A single phenylalanine is the only aromatic residue in a site otherwise built largely of aliphatic and small polar side chains. The site lies on the target, an anti-sigma factor antagonist from Desulfovibrionaceae, and the binder is a helical miniprotein of 77 residues.

Target sequence: MEKLTLTHVGNALMLRYVGEITLEITGDLKRRLDAELDGNSVGTVVIDLSDVTFMDSSGIGFLVSVNTRMRSAGRSFYLYRLSKPVEKTLGLVQLLQFFQILADETALAAVCA

Starting binder sequence: SSQFAKQIRNFFDYLEENEENFSIDEMQDAILELLKMAEELYKKMEENGEEDEEIEELAKEIRKFLAKLLEKLIEQQ

A model of the two together, with the target as the first chain:
Amino acid sequence: MEKLTLTHVGNALMLRYVGEITLEITGDLKRRLDAELDGNSVGTVVIDLSDVTFMDSSGIGFLVSVNTRMRSAGRSFYLYRLSKPVEKTLGLVQLLQFFQILADETALAAVCA
Amino acid sequence: SSQFAKQIRNFFDYLEENEENFSIDEMQDAILELLKMAEELYKKMEENGEEDEEIEELAKEIRKFLAKLLEKLIEQQ
């Protein structure tokens, strides 16, 4: 059962994860994402969090680290479709406004073109 | 005061003394540590309810430090 999907859409790399994002899997997420970014010319990363059932501080740290890497390279990073658990977790630490979150499929298509 | 609260306040002192000289990696490590502390405080709020003023104050201070470090990360891009 594949919990992690990495898909290239135009200039964007889409990451989708199903389940819990905690310390035990954030290392693997980072390693697999870094491999795609090192091997390809990617201008935008989008992370689909609609099927993430739980996220702790390690998961948030992962999101912050990816945002930092992309912005420091002059590239773009977005979140797309926050599940209720993810929205609650980011809200508790007041990070909902820190990330650029795509509101709908139209916004998603625009950044993937 | 509790030992956890002292640990958090000592970390605030460390940040105030050192954050101006943090590398990107050090800022990310500090952010992760603040996130871990916030997670533990929210667990304690659930156990004791929202009536513990010290826990609420610490959570607010953690969020202020998080915002400051995140702004610094953006500025260094």

All structures and outcomes here are computational predictions, untested by experiment. Each variant carries one mutation in the binder and is compared with the parent sequence, meaning the best design so far.

## Variant 1: p.Lys36Ala

Lys36, in the binder's second helix, just grazes target Ser57. Is p.Lys36Ala an improvement over the parent sequence?

Result: No, it is a predicted step backward. No reliable pose emerges, and so faint a contact hardly explains the loss.

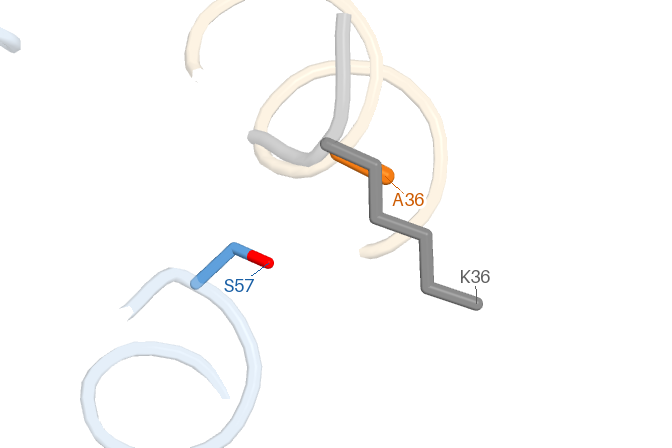
The p.Lys36Ala site near target Ser57, with the old side chain gray, the new one orange and target residues blue. Here and below, any dashes link polar atoms that lie close in one sampled model; the text goes by what most predictions agree on, which may be fewer bonds.

## Variant 2: p.Leu66Ile

Leu66, in the third helix, lightly brushes target Val93. Is binding worse or better with p.Leu66Ile?

Result: Worse, by prediction, and the binder's placement becomes uncertain. Isoleucine is just as hydrophobic but branches closer to the backbone, so leucine's shape may matter.

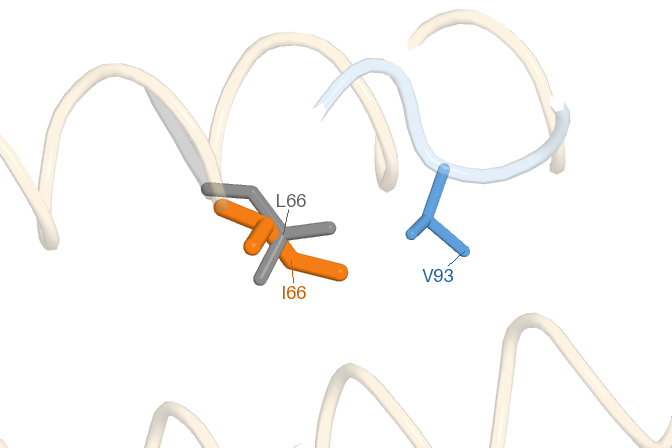
Close-up of p.Leu66Ile with target Val93.

## Variant 3: p.Ile24Gln

Ile24, in the second helix, has marginal contact with target Thr68. Would the p.Ile24Gln variant lose grip on the target?

Result: Yes, its grip is expected to loosen. No dependable pose is found. A polar amide might weaken the binder's own packing, though the contacts do not settle this.

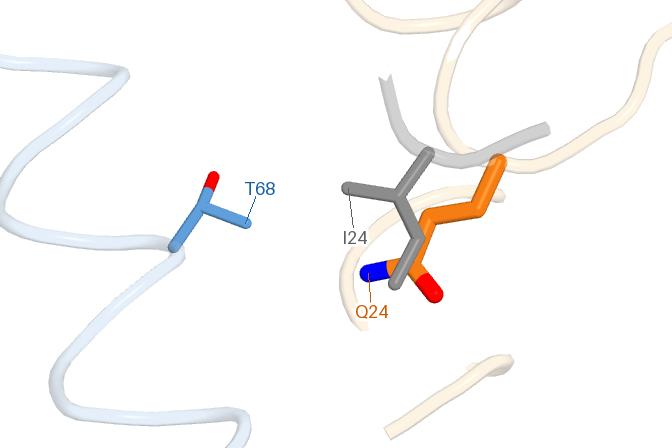
Close-up of p.Ile24Gln with target Thr68.

## Variant 4: p.Gln77Ile

Gln77, the binder's last residue, rests against target Arg71 and Ser72 and hydrogen-bonds to the Ser72 backbone. Does p.Gln77Ile improve on the parent sequence?

Result: No, it is a computed setback, with no well-defined complex. Isoleucine's side chain cannot hydrogen-bond, which probably suits this polar edge poorly.

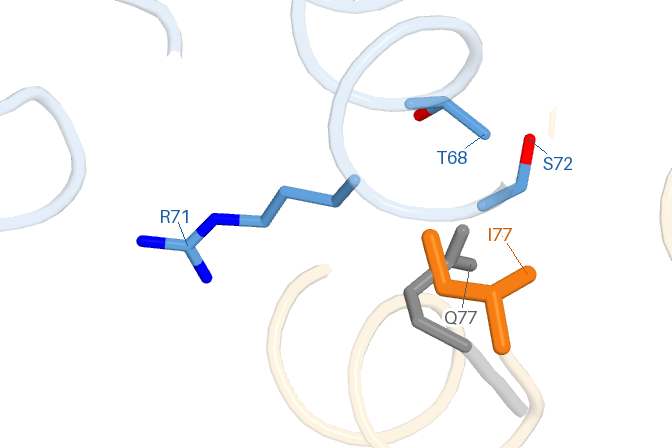
Close-up of p.Gln77Ile with target Thr68, Arg71 and Ser72.

## Variant 5: p.Arg63Ile

Arg63, in the third helix, lies against target Val93 and Gln94. Is binding worse or better with p.Arg63Ile?

Result: Worse in the model, which cannot place the binder with confidence. A short, branched side chain presumably lacks arginine's reach and polar tip.

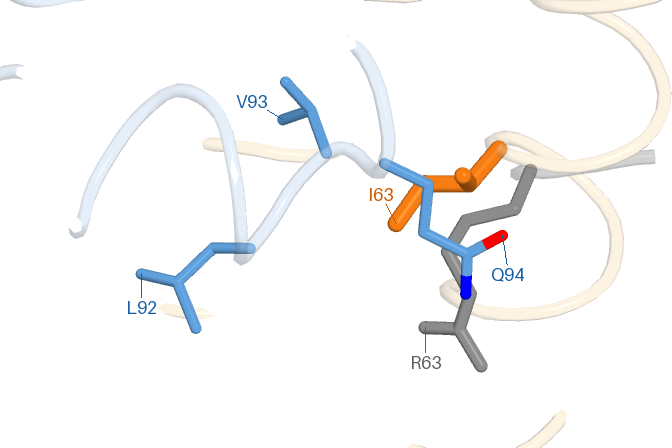
Close-up of p.Arg63Ile with target Leu92, Val93 and Gln94.

## Variant 6: p.Lys36Ile

The parent sequence still has Lys36, at the fringe of target Ser57. Would p.Lys36Ile cost the binder grip?

Result: Yes, a looser grip is predicted, with no trustworthy pose. Both alanine and isoleucine remove a positive charge, which might help offset binder Glu39 and target Asp56, although no contact demonstrates this.

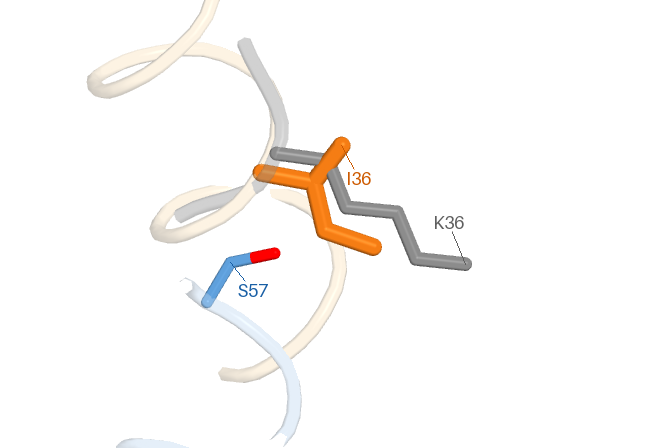
Close-up of p.Lys36Ile with target Ser57, the variant laid onto the earlier design's pose.

## Variant 7: p.Gln76Met

Gln76, late in the third helix, makes no lasting contact with the target. Is p.Gln76Met an improvement?

Result: Yes, a large predicted improvement, and this variant becomes the parent sequence. Met76 has no stable target contact either, but binder Glu39 gains a hydrogen bond to the target's Ser57 backbone, and binder Gln77 settles against target Thr68. The effect seems indirect, perhaps through a steadier helix end.

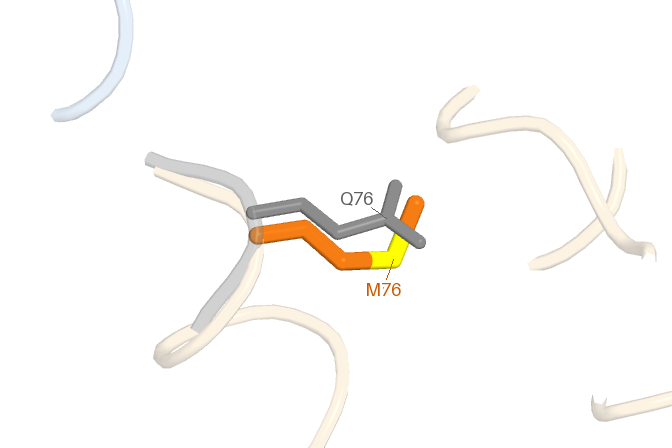
Close-up of p.Gln76Met, with no target residue near enough to draw.

## Variant 8: p.Leu35Asn

Leu35, in the second helix, nestles against target Ser57, Ile60 and Val93. Is binding worse or better with p.Leu35Asn?

Result: Much worse, as computed, and no reliable pose remains. A small polar amide is probably a poor replacement for leucine on this largely hydrophobic patch.

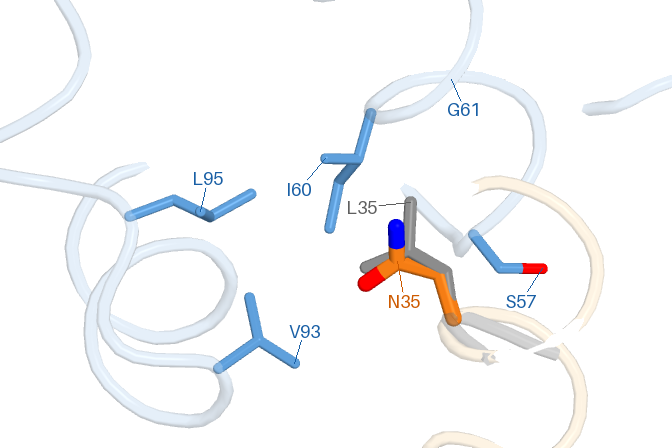
Close-up of p.Leu35Asn with target Ser57, Ile60, Gly61, Val93 and Leu95, the variant laid onto the earlier pose.

## Variant 9: p.Leu66Glu

Leu66 still only skims target Val93. Would the p.Leu66Glu variant lose grip?

Result: Yes, its modelled grip loosens greatly and its position is unresolved. Charge beside a valine is likely costly. Together with the isoleucine result, this suggests a need for both leucine's nonpolar character and its shape.

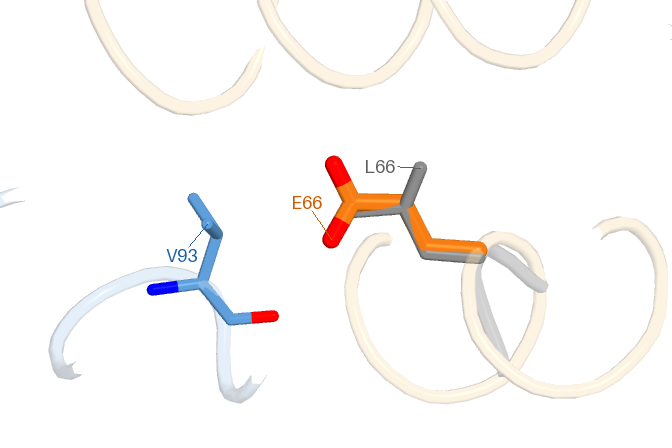
Close-up of p.Leu66Glu with target Val93, the variant laid onto the earlier pose.

## Variant 10: p.Arg63Lys

Arg63 continues to lean on target Val93 and Gln94. Does p.Arg63Lys improve on the parent sequence?

Result: No, it is a large predicted step backward, without a convincing pose. Lysine keeps the charge, so arginine's length and flat, hydrogen-bonding guanidinium group are likelier to be what counts.

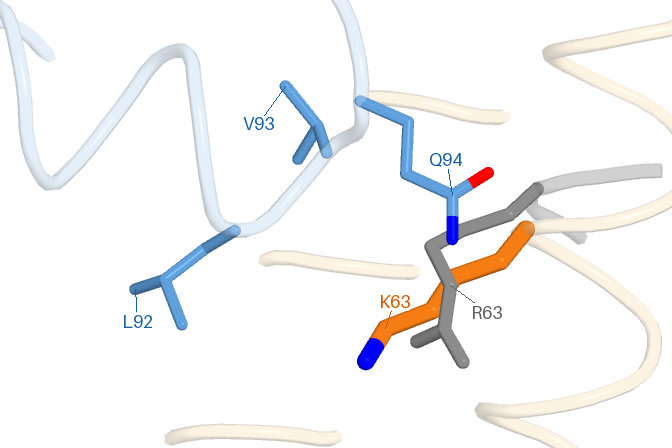
Close-up of p.Arg63Lys with target Leu92, Val93 and Gln94.

## Variant 11: p.Glu39Asp

Glu39, in the second helix, sits against target Ser57 and hydrogen-bonds to its side chain and backbone, close to the like charge of target Asp56. Is binding worse or better with p.Glu39Asp?

Result: Far worse by prediction, and the pose becomes uncertain. Aspartate is one methylene shorter and may fall short of Ser57 while still being repelled by Asp56.

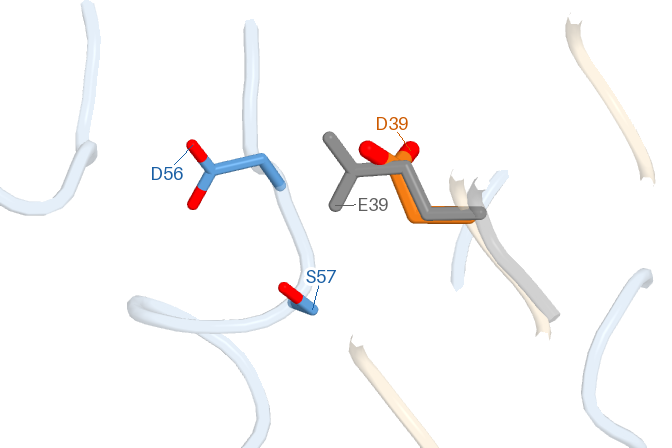
Close-up of p.Glu39Asp with target Asp56 and Ser57.

## Variant 12: p.Tyr42Phe

Tyr42, in the second helix, contacts target Leu92 and hydrogen-bonds to its backbone. Would p.Tyr42Phe cost the binder grip?

Result: No, its grip is predicted to tighten, and the mutation joins p.Gln76Met in the parent sequence. Phe42 lies against target Leu92 and Val93. Binder Arg63 now hydrogen-bonds to the Leu92 backbone, and binder Leu66 closes in on Val93. Removing the hydroxyl may free that backbone for arginine while keeping the ring's packing.

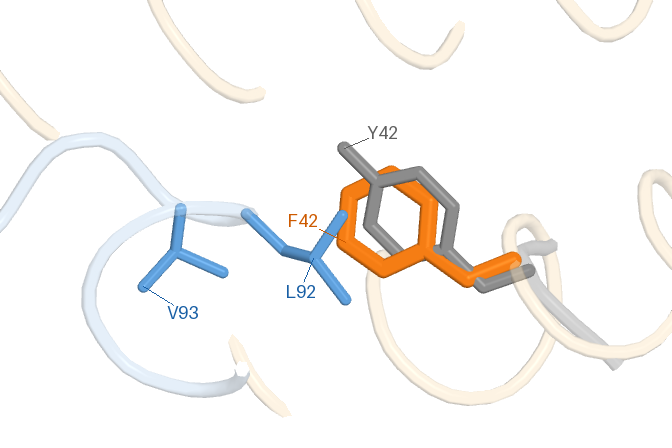
Close-up of p.Tyr42Phe with target Leu92 and Val93.

## Variant 13: p.Gln28Leu

Gln28, in the second helix, rests on target Ser65 and Thr68 and hydrogen-bonds to the latter. Is p.Gln28Leu an improvement?

Result: Yes, a computed improvement, and it is carried forward. Leu28 covers the same residues without the hydrogen bond, while binder Leu70 loses contact with target Val64. Nonpolar packing, perhaps on the threonine methyl, appears worth more than an exposed polar bond.

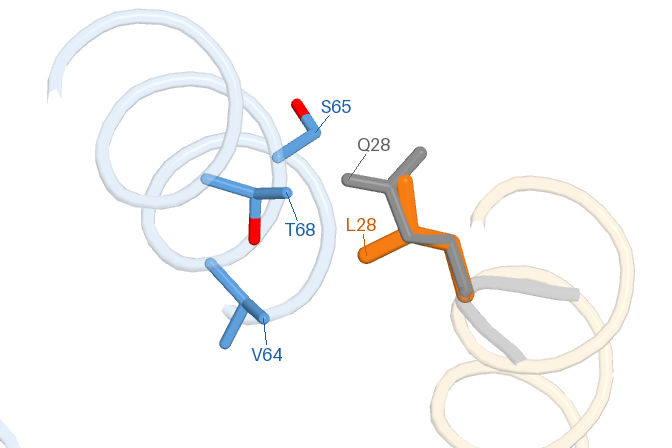
Close-up of p.Gln28Leu with target Val64, Ser65 and Thr68.

## Variant 14: p.Leu32Asn

Leu32, in the second helix, grazes target Ser57, Ser58 and Gly61. Is binding worse or better with p.Leu32Asn?

Result: Neither; predicted binding is about unchanged, and the parent sequence stands. Asn32 only brushes Gly61, and binder Leu35 slips off Ser57. Leu32's light contacts apparently contribute little.

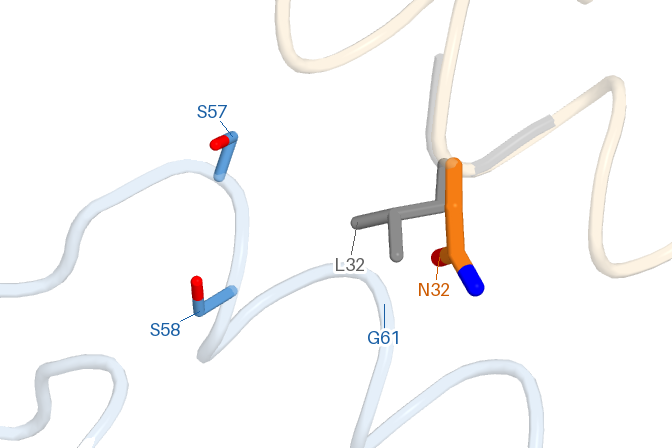
Close-up of p.Leu32Asn with target Ser57, Ser58 and Gly61.

## Variant 15: p.Leu35Phe

Leu35 in the parent sequence still meets target Ser57, Ile60 and Val93. Would the p.Leu35Phe variant lose grip?

Result: Yes, a far looser grip is expected, with no dependable pose. The ring is hydrophobic but probably too bulky, so fit seems to matter here as well as polarity.

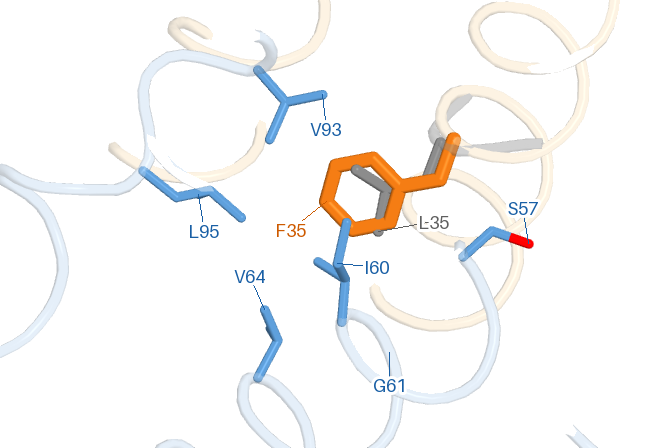
Close-up of p.Leu35Phe with target Ser57, Ile60, Gly61, Val64, Val93 and Leu95.

## Variant 16: p.Leu32Arg

Leu32 remains in glancing contact with target Ser57, Ser58 and Gly61. Does p.Leu32Arg improve on the parent sequence?

Result: No, it is roughly on par in the model and is not kept. Arg32 skims target Gly61 and Ser65, and binder Gln77 gains a hydrogen bond to the target's Thr68 backbone. Tolerance of both asparagine and arginine suggests a position open to solvent.

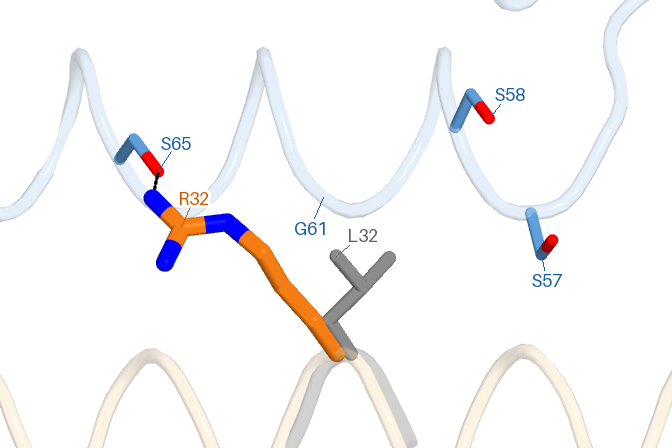
Close-up of p.Leu32Arg with target Ser57, Ser58, Gly61 and Ser65.

## Variant 17: p.Arg63Met

Arg63 now hydrogen-bonds to the backbone of target Leu92 and lies along Gln94. Is binding worse or better with p.Arg63Met?

Result: Worse, by prediction. Met63 rests on target Val93 and Gln94, and binder Leu28 gains contact with target Val64, but the Leu92 hydrogen bond is gone. As with isoleucine and lysine, the missing guanidinium group is the likely cause.

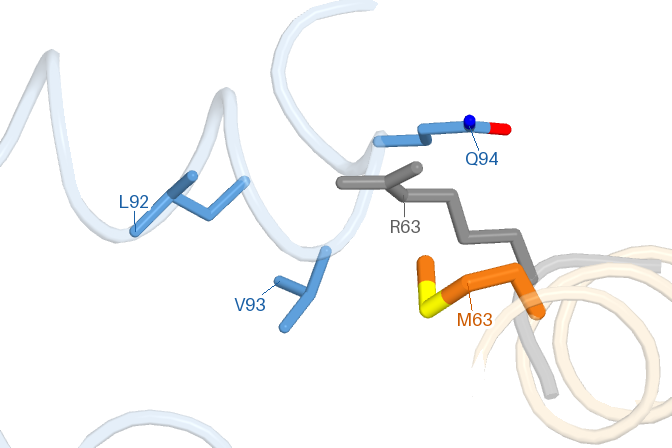
Close-up of p.Arg63Met with target Leu92, Val93 and Gln94.

## Variant 18: p.Leu35Glu

Leu35 keeps its seat on target Ser57, Ile60 and Val93. Would p.Leu35Glu cost the binder grip?

Result: Yes, its computed grip loosens sharply, leaving no credible pose. Glutamate would likely bury a charge on a hydrophobic patch, with target Asp56 nearby.

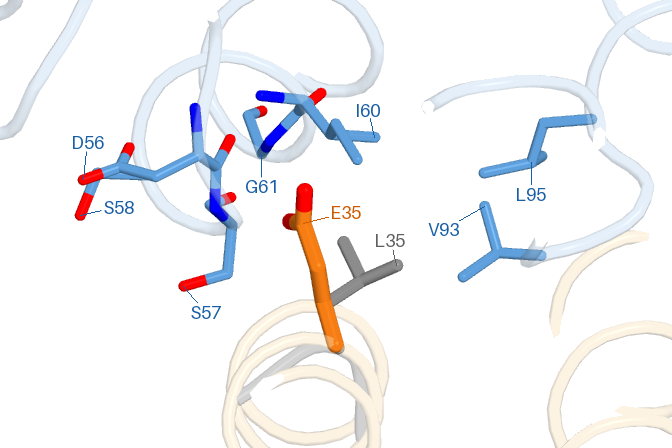
Close-up of p.Leu35Glu with target Asp56, Ser57, Ile60, Val93 and neighboring residues, the variant laid onto the earlier pose.

## What this target wants

The best design is variant 13, which combines p.Gln76Met, p.Tyr42Phe and p.Gln28Leu. It is predicted to bind far better than the starting design, with a confidently modelled interface.

Final binder sequence: SSQFAKQIRNFFDYLEENEENFSIDEMLDAILELLKMAEELFKKMEENGEEDEEIEELAKEIRKFLAKLLEKLIEMQ

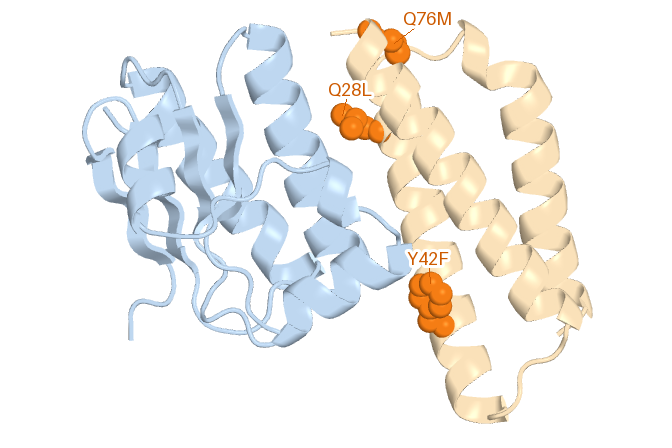
The whole final complex, with the target pale blue, the binder pale orange and side chains that differ from the start as orange spheres.

The predictions favor well-fitted hydrophobic side chains on the binder: Leu35 against target Ser57, Ile60 and Val93, Phe42 against Leu92, Leu66 against Val93, and Leu28 against Ser65 and Thr68. Binder Leu70 and Ile74 cover target Phe98, with Leu70 also on Leu95, and binder Leu73 meets Thr68, though none of these three is tested by mutation.

Around this core, they favor particular polar groups on the binder: Glu39 to reach target Ser57, Arg63 for the Leu92 backbone, and Gln77, which ends up hydrogen-bonded to Thr68. Binder Met76, Lys36 and Ile24 are preferred to the alternatives tried despite little or no direct contact, while position 32 tolerates polar and positively charged replacements.

The predictions argue against polarity, charge or aromatic bulk at binder position 35, and against isoleucine or glutamate at 66. They also disfavor shortening Glu39 or replacing Arg63, even when the charge is preserved.